Client: A tryptophan sits in an acidic loop of my target, the gliding motility lipoprotein GldH from Portibacter. What would a minibinder need at that site?

The target sequence is: MRKWIGFSLLVFLIACNNDVYYKQSYAIPSSGWEYDTPATFEFNVDDLETYFDLILDVDHSIDYVYENTYVKIHTTFPSGEKITDQVSLQLADDLDQWEGKCSGTNCTVSILLQNRVFFKEAGKHIIEIEQFNRVEPLMGINSLELKIVNAEK

The starting binder is: EKQEPPWAKDFREFYEELKENESEELAELFLKFYKEFKKGFLPLDDPAYILFLKEFKAFRERKRAERKQ

Consultant: We can compare each variant with the current lead, beginning with your starting binder. Every structure and binding effect here comes from computation, with none measured in a laboratory.

Client: What about E4->A/P5->L/F41->L in the binder's loops?

Consultant: The starting binder has no reliable placement on the target, so these residues have no known partners. The variant is predicted to be neutral. Its placement is just as uncertain, and the lead stays.

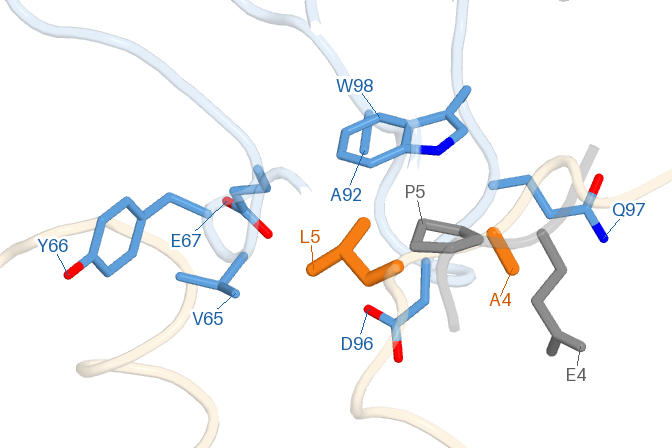
P5->L and E4->A (old side chains gray, new ones orange) are shown with target residues in blue, including V65, D96 and W98. Each close-up shows one of several predicted models, with close polar atoms joined by dashes; a bond that most other predictions lack is treated as absent in the text.

Client: And P6->L/A8->E/K39->L, in the first two helices?

Consultant: These also have no assignable contacts. Predicted binding is weaker, so the variant is dropped. It has no dependable pose from which to read a cause.

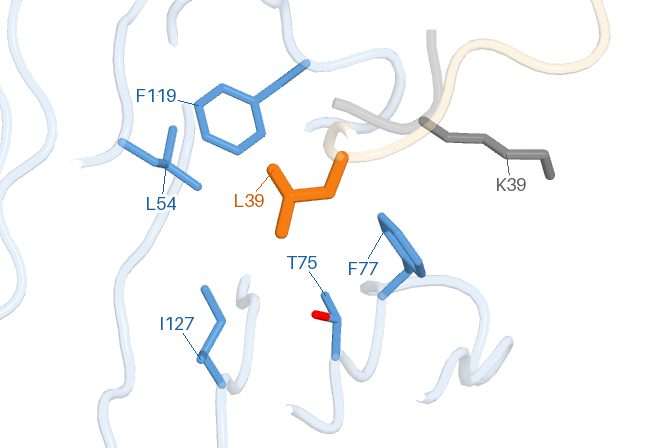
K39->L is shown near target L54, F77 and F119, with the old binder laid onto the new pose.

Client: What does G40->N do on its own?

Consultant: This loop glycine has no established partner. The model sees essentially no change in binding. The pose stays unresolved, and we keep glycine.

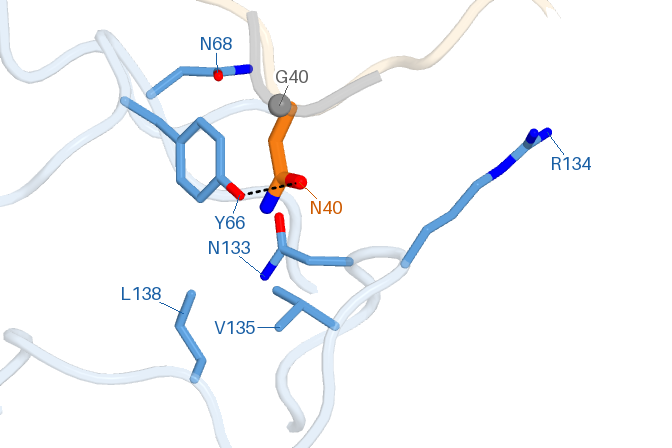
G40->N is shown with target Y66, N68 and R134.

Client: How about Y34->G?

Consultant: Y34 is in the second helix, its contacts unknown. The replacement is predicted to be deleterious and is discarded. There is still no reliable pose, though glycine may loosen the helix.

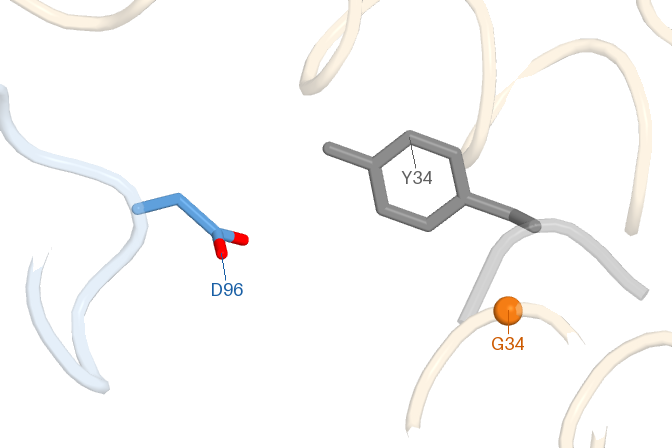
Y34->G is shown with target D96.

Client: What happens with P5->Q/K9->R/L42->E?

Consultant: P5 and L42 are in loops and K9 in the first helix, all without defined partners. This set is predicted to stabilize the complex and becomes the current lead.

A credible pose emerges. Binder Q5 lies against target A92, D96 and W98, with a backbone-to-backbone hydrogen bond to D96. Binder R9 makes no lasting contact, and E42 grazes target Y66. Glutamine supplies the backbone NH that proline lacks, which may help, but leucine did too without a predicted gain. No single replacement can take the credit.

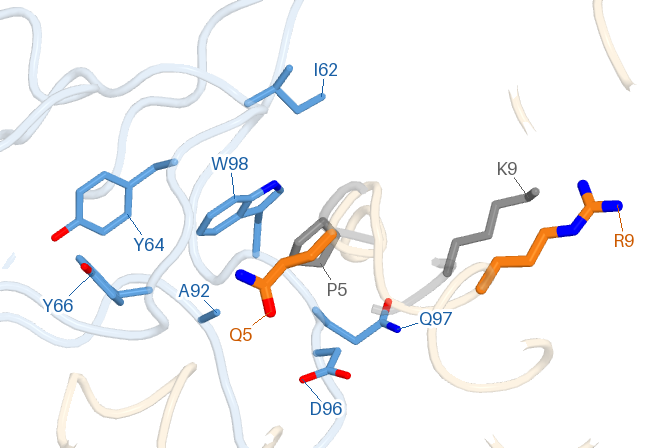
P5->Q and K9->R are shown with target A92, D96 and W98.

Client: What about K2->F/W7->S/F41->S?

Consultant: Binder K2, in the opening loop, forms salt bridges with target D93 and E99 and rests on Q97 and W98. Binder W7, in the first helix, touches target V65, while F41 has no steady partner. Predicted binding is about the same, so the lead stands.

F2 keeps only the Q97 contact, S7 still meets V65, and S41 brushes target Y70 and R134. Other contacts shift too, so gains and losses may cancel.

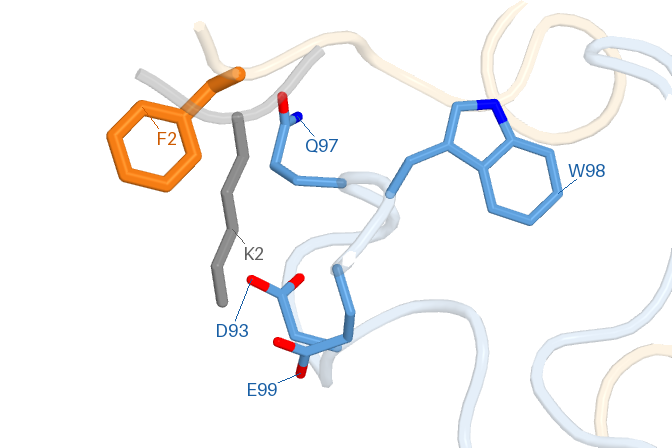
K2->F is shown with target D93, Q97, W98 and E99.

Client: And W7->A alone?

Consultant: That removes the large ring resting on target V65. By the model, the variant is more likely to bind, and it becomes the lead.

A7 still touches V65, and the backbone of binder E4 gains a hydrogen bond to target Q97. Binder Y34 loses its hydrogen bond to target D96, and binder K39 its salt bridge to target E67. Perhaps a small, helix-friendly side chain lets this end settle more comfortably.

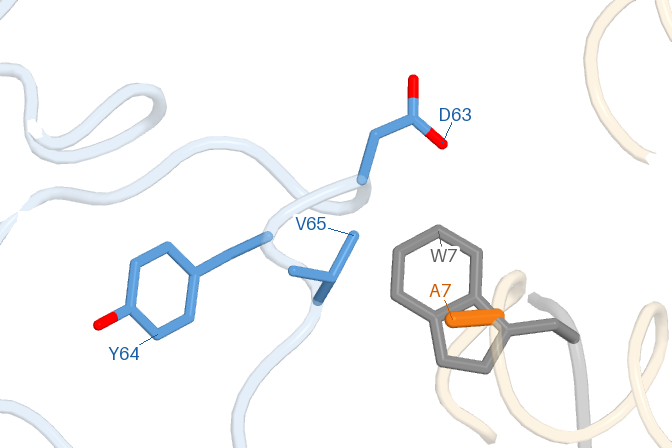
W7->A is shown with target D63, Y64 and V65.

Client: How does Q3->E/K39->F/E42->D fare?

Consultant: Binder Q3 pairs its backbone with that of target W98 and touches C102. The backbone of binder K39 bonds to target Y70, and E42 skims target Y66. The combination is predicted to destabilize the complex and is set aside.

E3 keeps both contacts, F39 lies on target E67 without the Y70 bond, and D42 just reaches target R134. Losing that bond may matter, as may adding negative charge near an acidic loop.

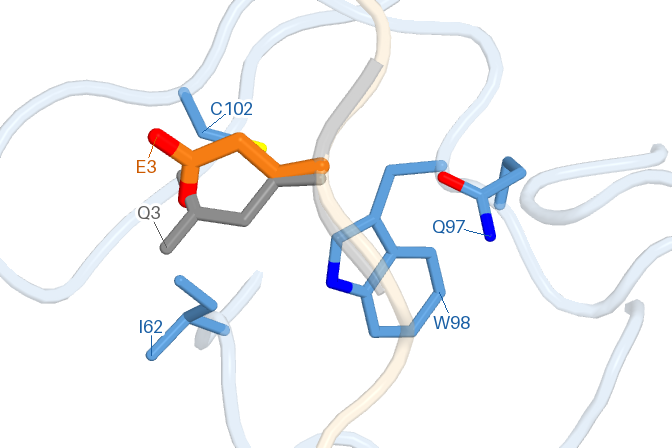
Q3->E is shown with target Q97, W98 and C102.

Client: What of E22->K/S23->G/E42->L/I50->V?

Consultant: Of these, only binder E42 reaches the target, lightly, at Y66. The others lie in the first helix, the following loop and the third helix. Predicted binding is stronger, and all four are carried forward.

The restored L42 packs against target R134, and binder K39 regains its salt bridge to target E67. Leucine may suit the nonpolar stretch of arginine's side chain, though the other replacements could contribute without touching the target.

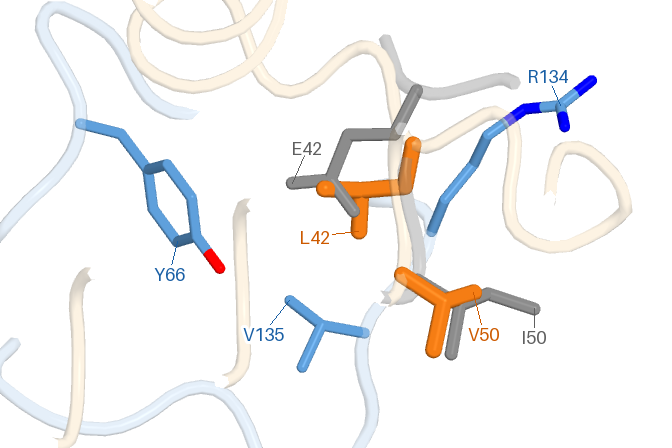
E42->L and I50->V are shown with target Y66, R134 and V135.

Client: Does E55->D change anything?

Consultant: Binder E55 is in the third helix, without a steady target partner. The predicted effect is neutral, so glutamate stays. D55 also remains clear of the target, although binder Q3 slips off target C102.

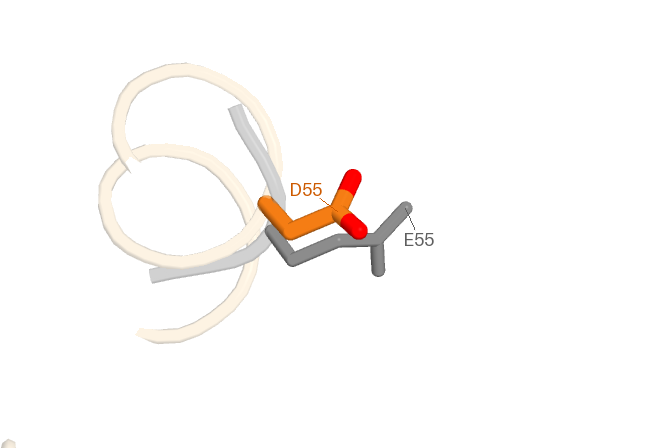
E55->D is shown, with no target residue close enough to draw.

Client: And K2->R/F41->L/L42->Q?

Consultant: Binder K2 bridges to target D93 and E99 and touches Q97. F41 grazes target Y70, and L42 rests on target R134. The model makes this variant less likely to bind, so the lead is unchanged.

R2 preserves the salt bridges and L41 packs on Y70, but Q42 hardly reaches R134, and binder K39 loses its bridge to target E67. The losses around position 42 are a plausible cause.

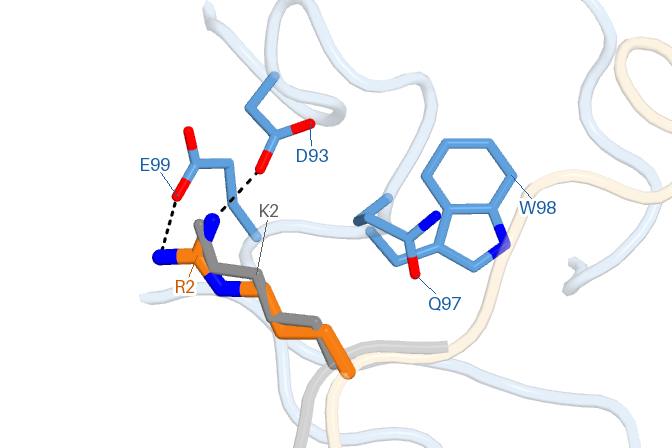
K2->R is shown with target D93, Q97 and E99.

Client: What about Q5->E/A7->F/K38->R?

Consultant: Binder Q5 hydrogen-bonds to the backbones of target Y66 and D96 and touches A92 and W98. A7 meets target V65. K38, in the second helix, pairs backbones with target E67 and forms a salt bridge with D96. Predicted binding is much weaker, and the variant is rejected.

No reliable pose survives. Glutamate's side chain cannot donate hydrogen bonds as glutamine's does, and it brings negative charge near D96. Either of the other replacements could also be responsible.

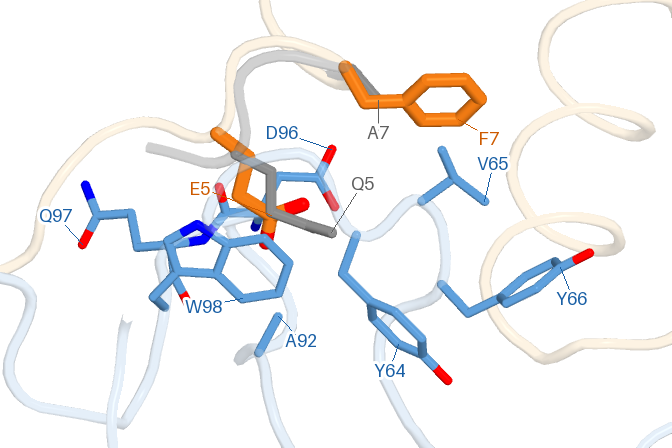
Q5->E and A7->F are shown with target V65, Y66, D96 and W98.

Client: How about F33->Q?

Consultant: Binder F33, in the second helix, has no lasting target contact. The replacement is predicted to be deleterious, so phenylalanine stays. Q33 makes no contact either, and binder Q3 leaves target C102. That loss also accompanied the neutral E55->D, so the contacts explain little. The ring may support the binder's own fold.

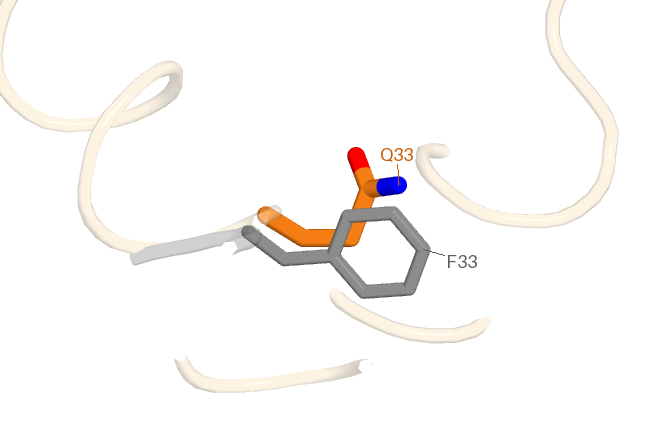
F33->Q is shown, with no target residue near enough to draw.

Client: What happens with E4->L/F14->M/F41->H?

Consultant: The backbone of binder E4 bonds to target Q97. F14, in the first helix, has no steady target partner, and F41 brushes target Y70. Together the replacements are predicted to be beneficial, and this is now the lead.

L4 packs against target D96, while M14 and H41 behave much like their predecessors. Binder Q5 adds a hydrogen bond to the backbone of target Y64. Binder R12 now bonds to the backbone of target L95 and forms a salt bridge with D96. Removing an acid beside D96 may ease the approach, though that effect is not isolated.

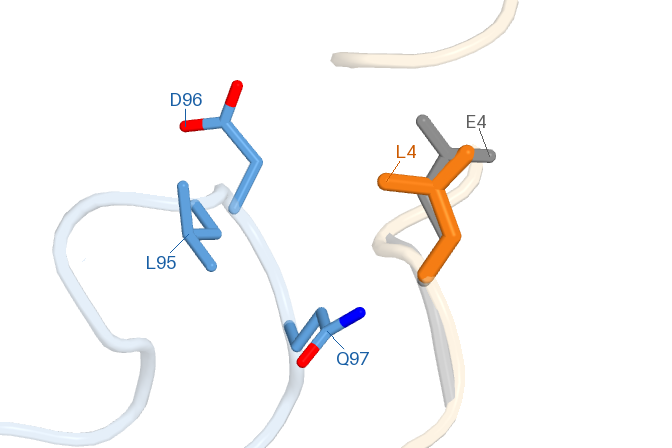
E4->L is shown with target L95, D96 and Q97.

Client: And A8->E/F37->Y/L42->G?

Consultant: Binder A8 lies against target D96, F37 in the second helix against target V65 and Y66, and L42 against target R134. The variant is predicted to destabilize the complex severely and is not kept.

Its placement becomes uncertain. Glutamate could repel D96, tyrosine's hydroxyl may fit poorly against V65 and Y66, and glycine has no side chain to offer R134.

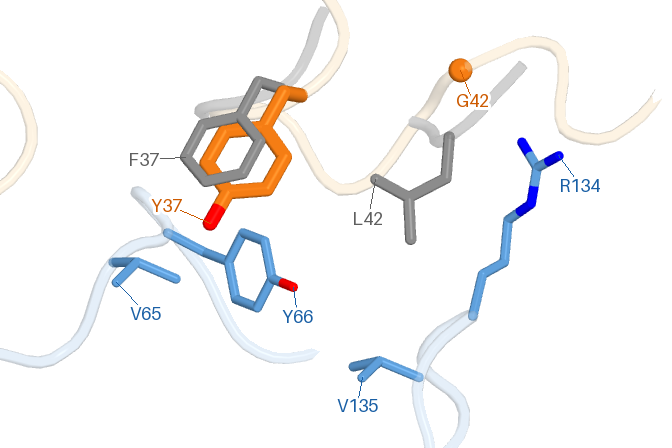
F37->Y and L42->G are shown with target V65, Y66 and R134.

Client: What about K2->Y/Q5->W/K39->H/L42->R?

Consultant: Binder K2 holds target D93 and E99, and Q5 links the backbones of target Y64, Y66 and D96. K39 bonds through its backbone to target Y70, and L42 covers target R134. This variant is far less likely to bind, by the model, and the lead holds.

The pose is no longer dependable. Tryptophan may be too large for glutamine's place, tyrosine gives up the salt bridges, and arginine could repel R134.

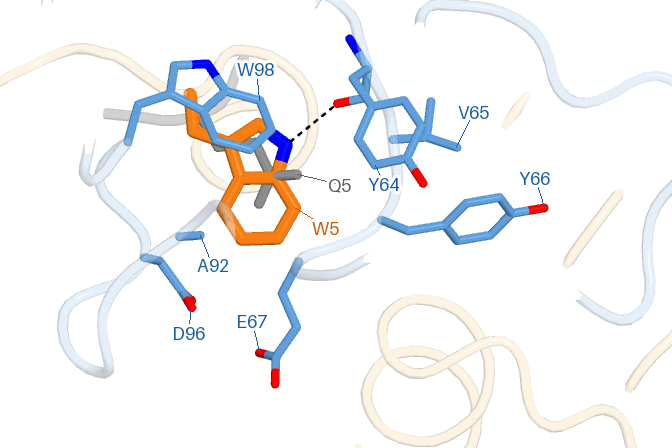
Q5->W is shown with target Y64, Y66, D96 and W98.

Client: How does L51->E do?

Consultant: Binder L51, in the third helix, has no steady target contact. Predicted binding is essentially unchanged, and leucine is retained. E51 finds no target partner either, which probably explains the tolerance.

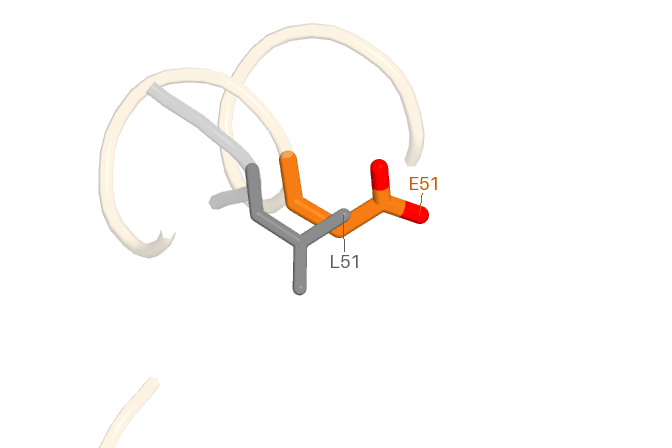
L51->E is shown, with no target residue within drawing range.

Client: And A7->R/F37->Y/K38->M/L42->M?

Consultant: Binder A7 touches target V65, F37 rests on V65 and Y66, K38 engages target E67 and D96, and L42 meets target R134. The set is predicted to be strongly deleterious and is dropped.

No trustworthy pose remains. Methionine cannot form the K38 salt bridge, and arginine may suit V65 poorly. F37->Y again appears in a large predicted loss, but never alone.

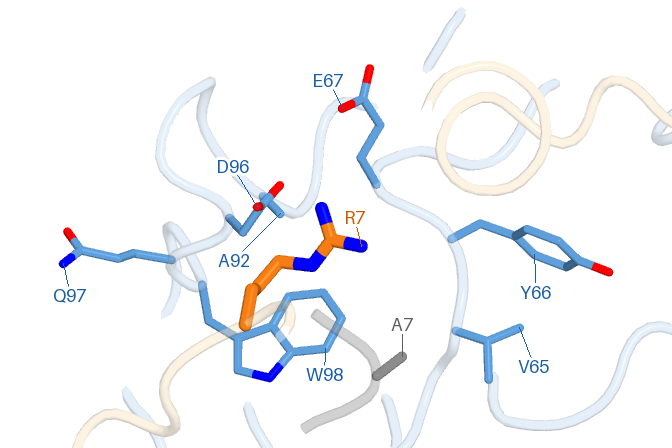
A7->R is shown near target V65, Y66 and D96, with the variant laid onto the earlier design's pose.

Client: Which design comes out best?

Consultant: The lead established by E4->L/F14->M/F41->H. Its predicted binding is far stronger than the starting binder's, and its modelled interface is confident.

Its sequence is: EKQLQPAARDFREMYEELKENKGEELAELFLKFYKEFKKGHLPLDDPAYVLFLKEFKAFRERKRAERKQ

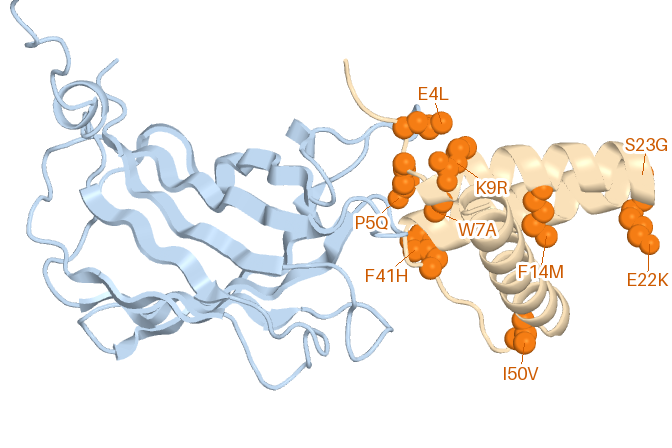
The final complex has the target in pale blue and the binder in pale orange, with side chains that differ from the start as orange spheres.

Client: So what does this target want from a binder?

Consultant: The predictions favor an extended opening segment whose backbone pairs with target W98 and D96 through binder positions 3 and 5. Glutamine at 5 also reaches the backbones of target Y64 and Y66. Positive side chains complement the acidic loop: binder R12 and K38 at target D96, and K2 at D93 and E99, although one variant loses those K2 bridges without a net predicted cost.

For packing, they favor binder L4 and A8 against target D96, P6 against I62, a small alanine at 7 against V65, F37 against V65 and Y66, and L42 against R134. The backbones of binder K38 and K39 add hydrogen bonds to target E67 and Y70.

They argue against acids at binder positions 3, 5 and 8, bulky groups at 5 and 7, and giving up F37, K38 or L42, though those warnings rest on combined replacements. Single replacements support alanine over tryptophan at 7, and keeping the aromatic F33 and Y34 in the binder's second helix.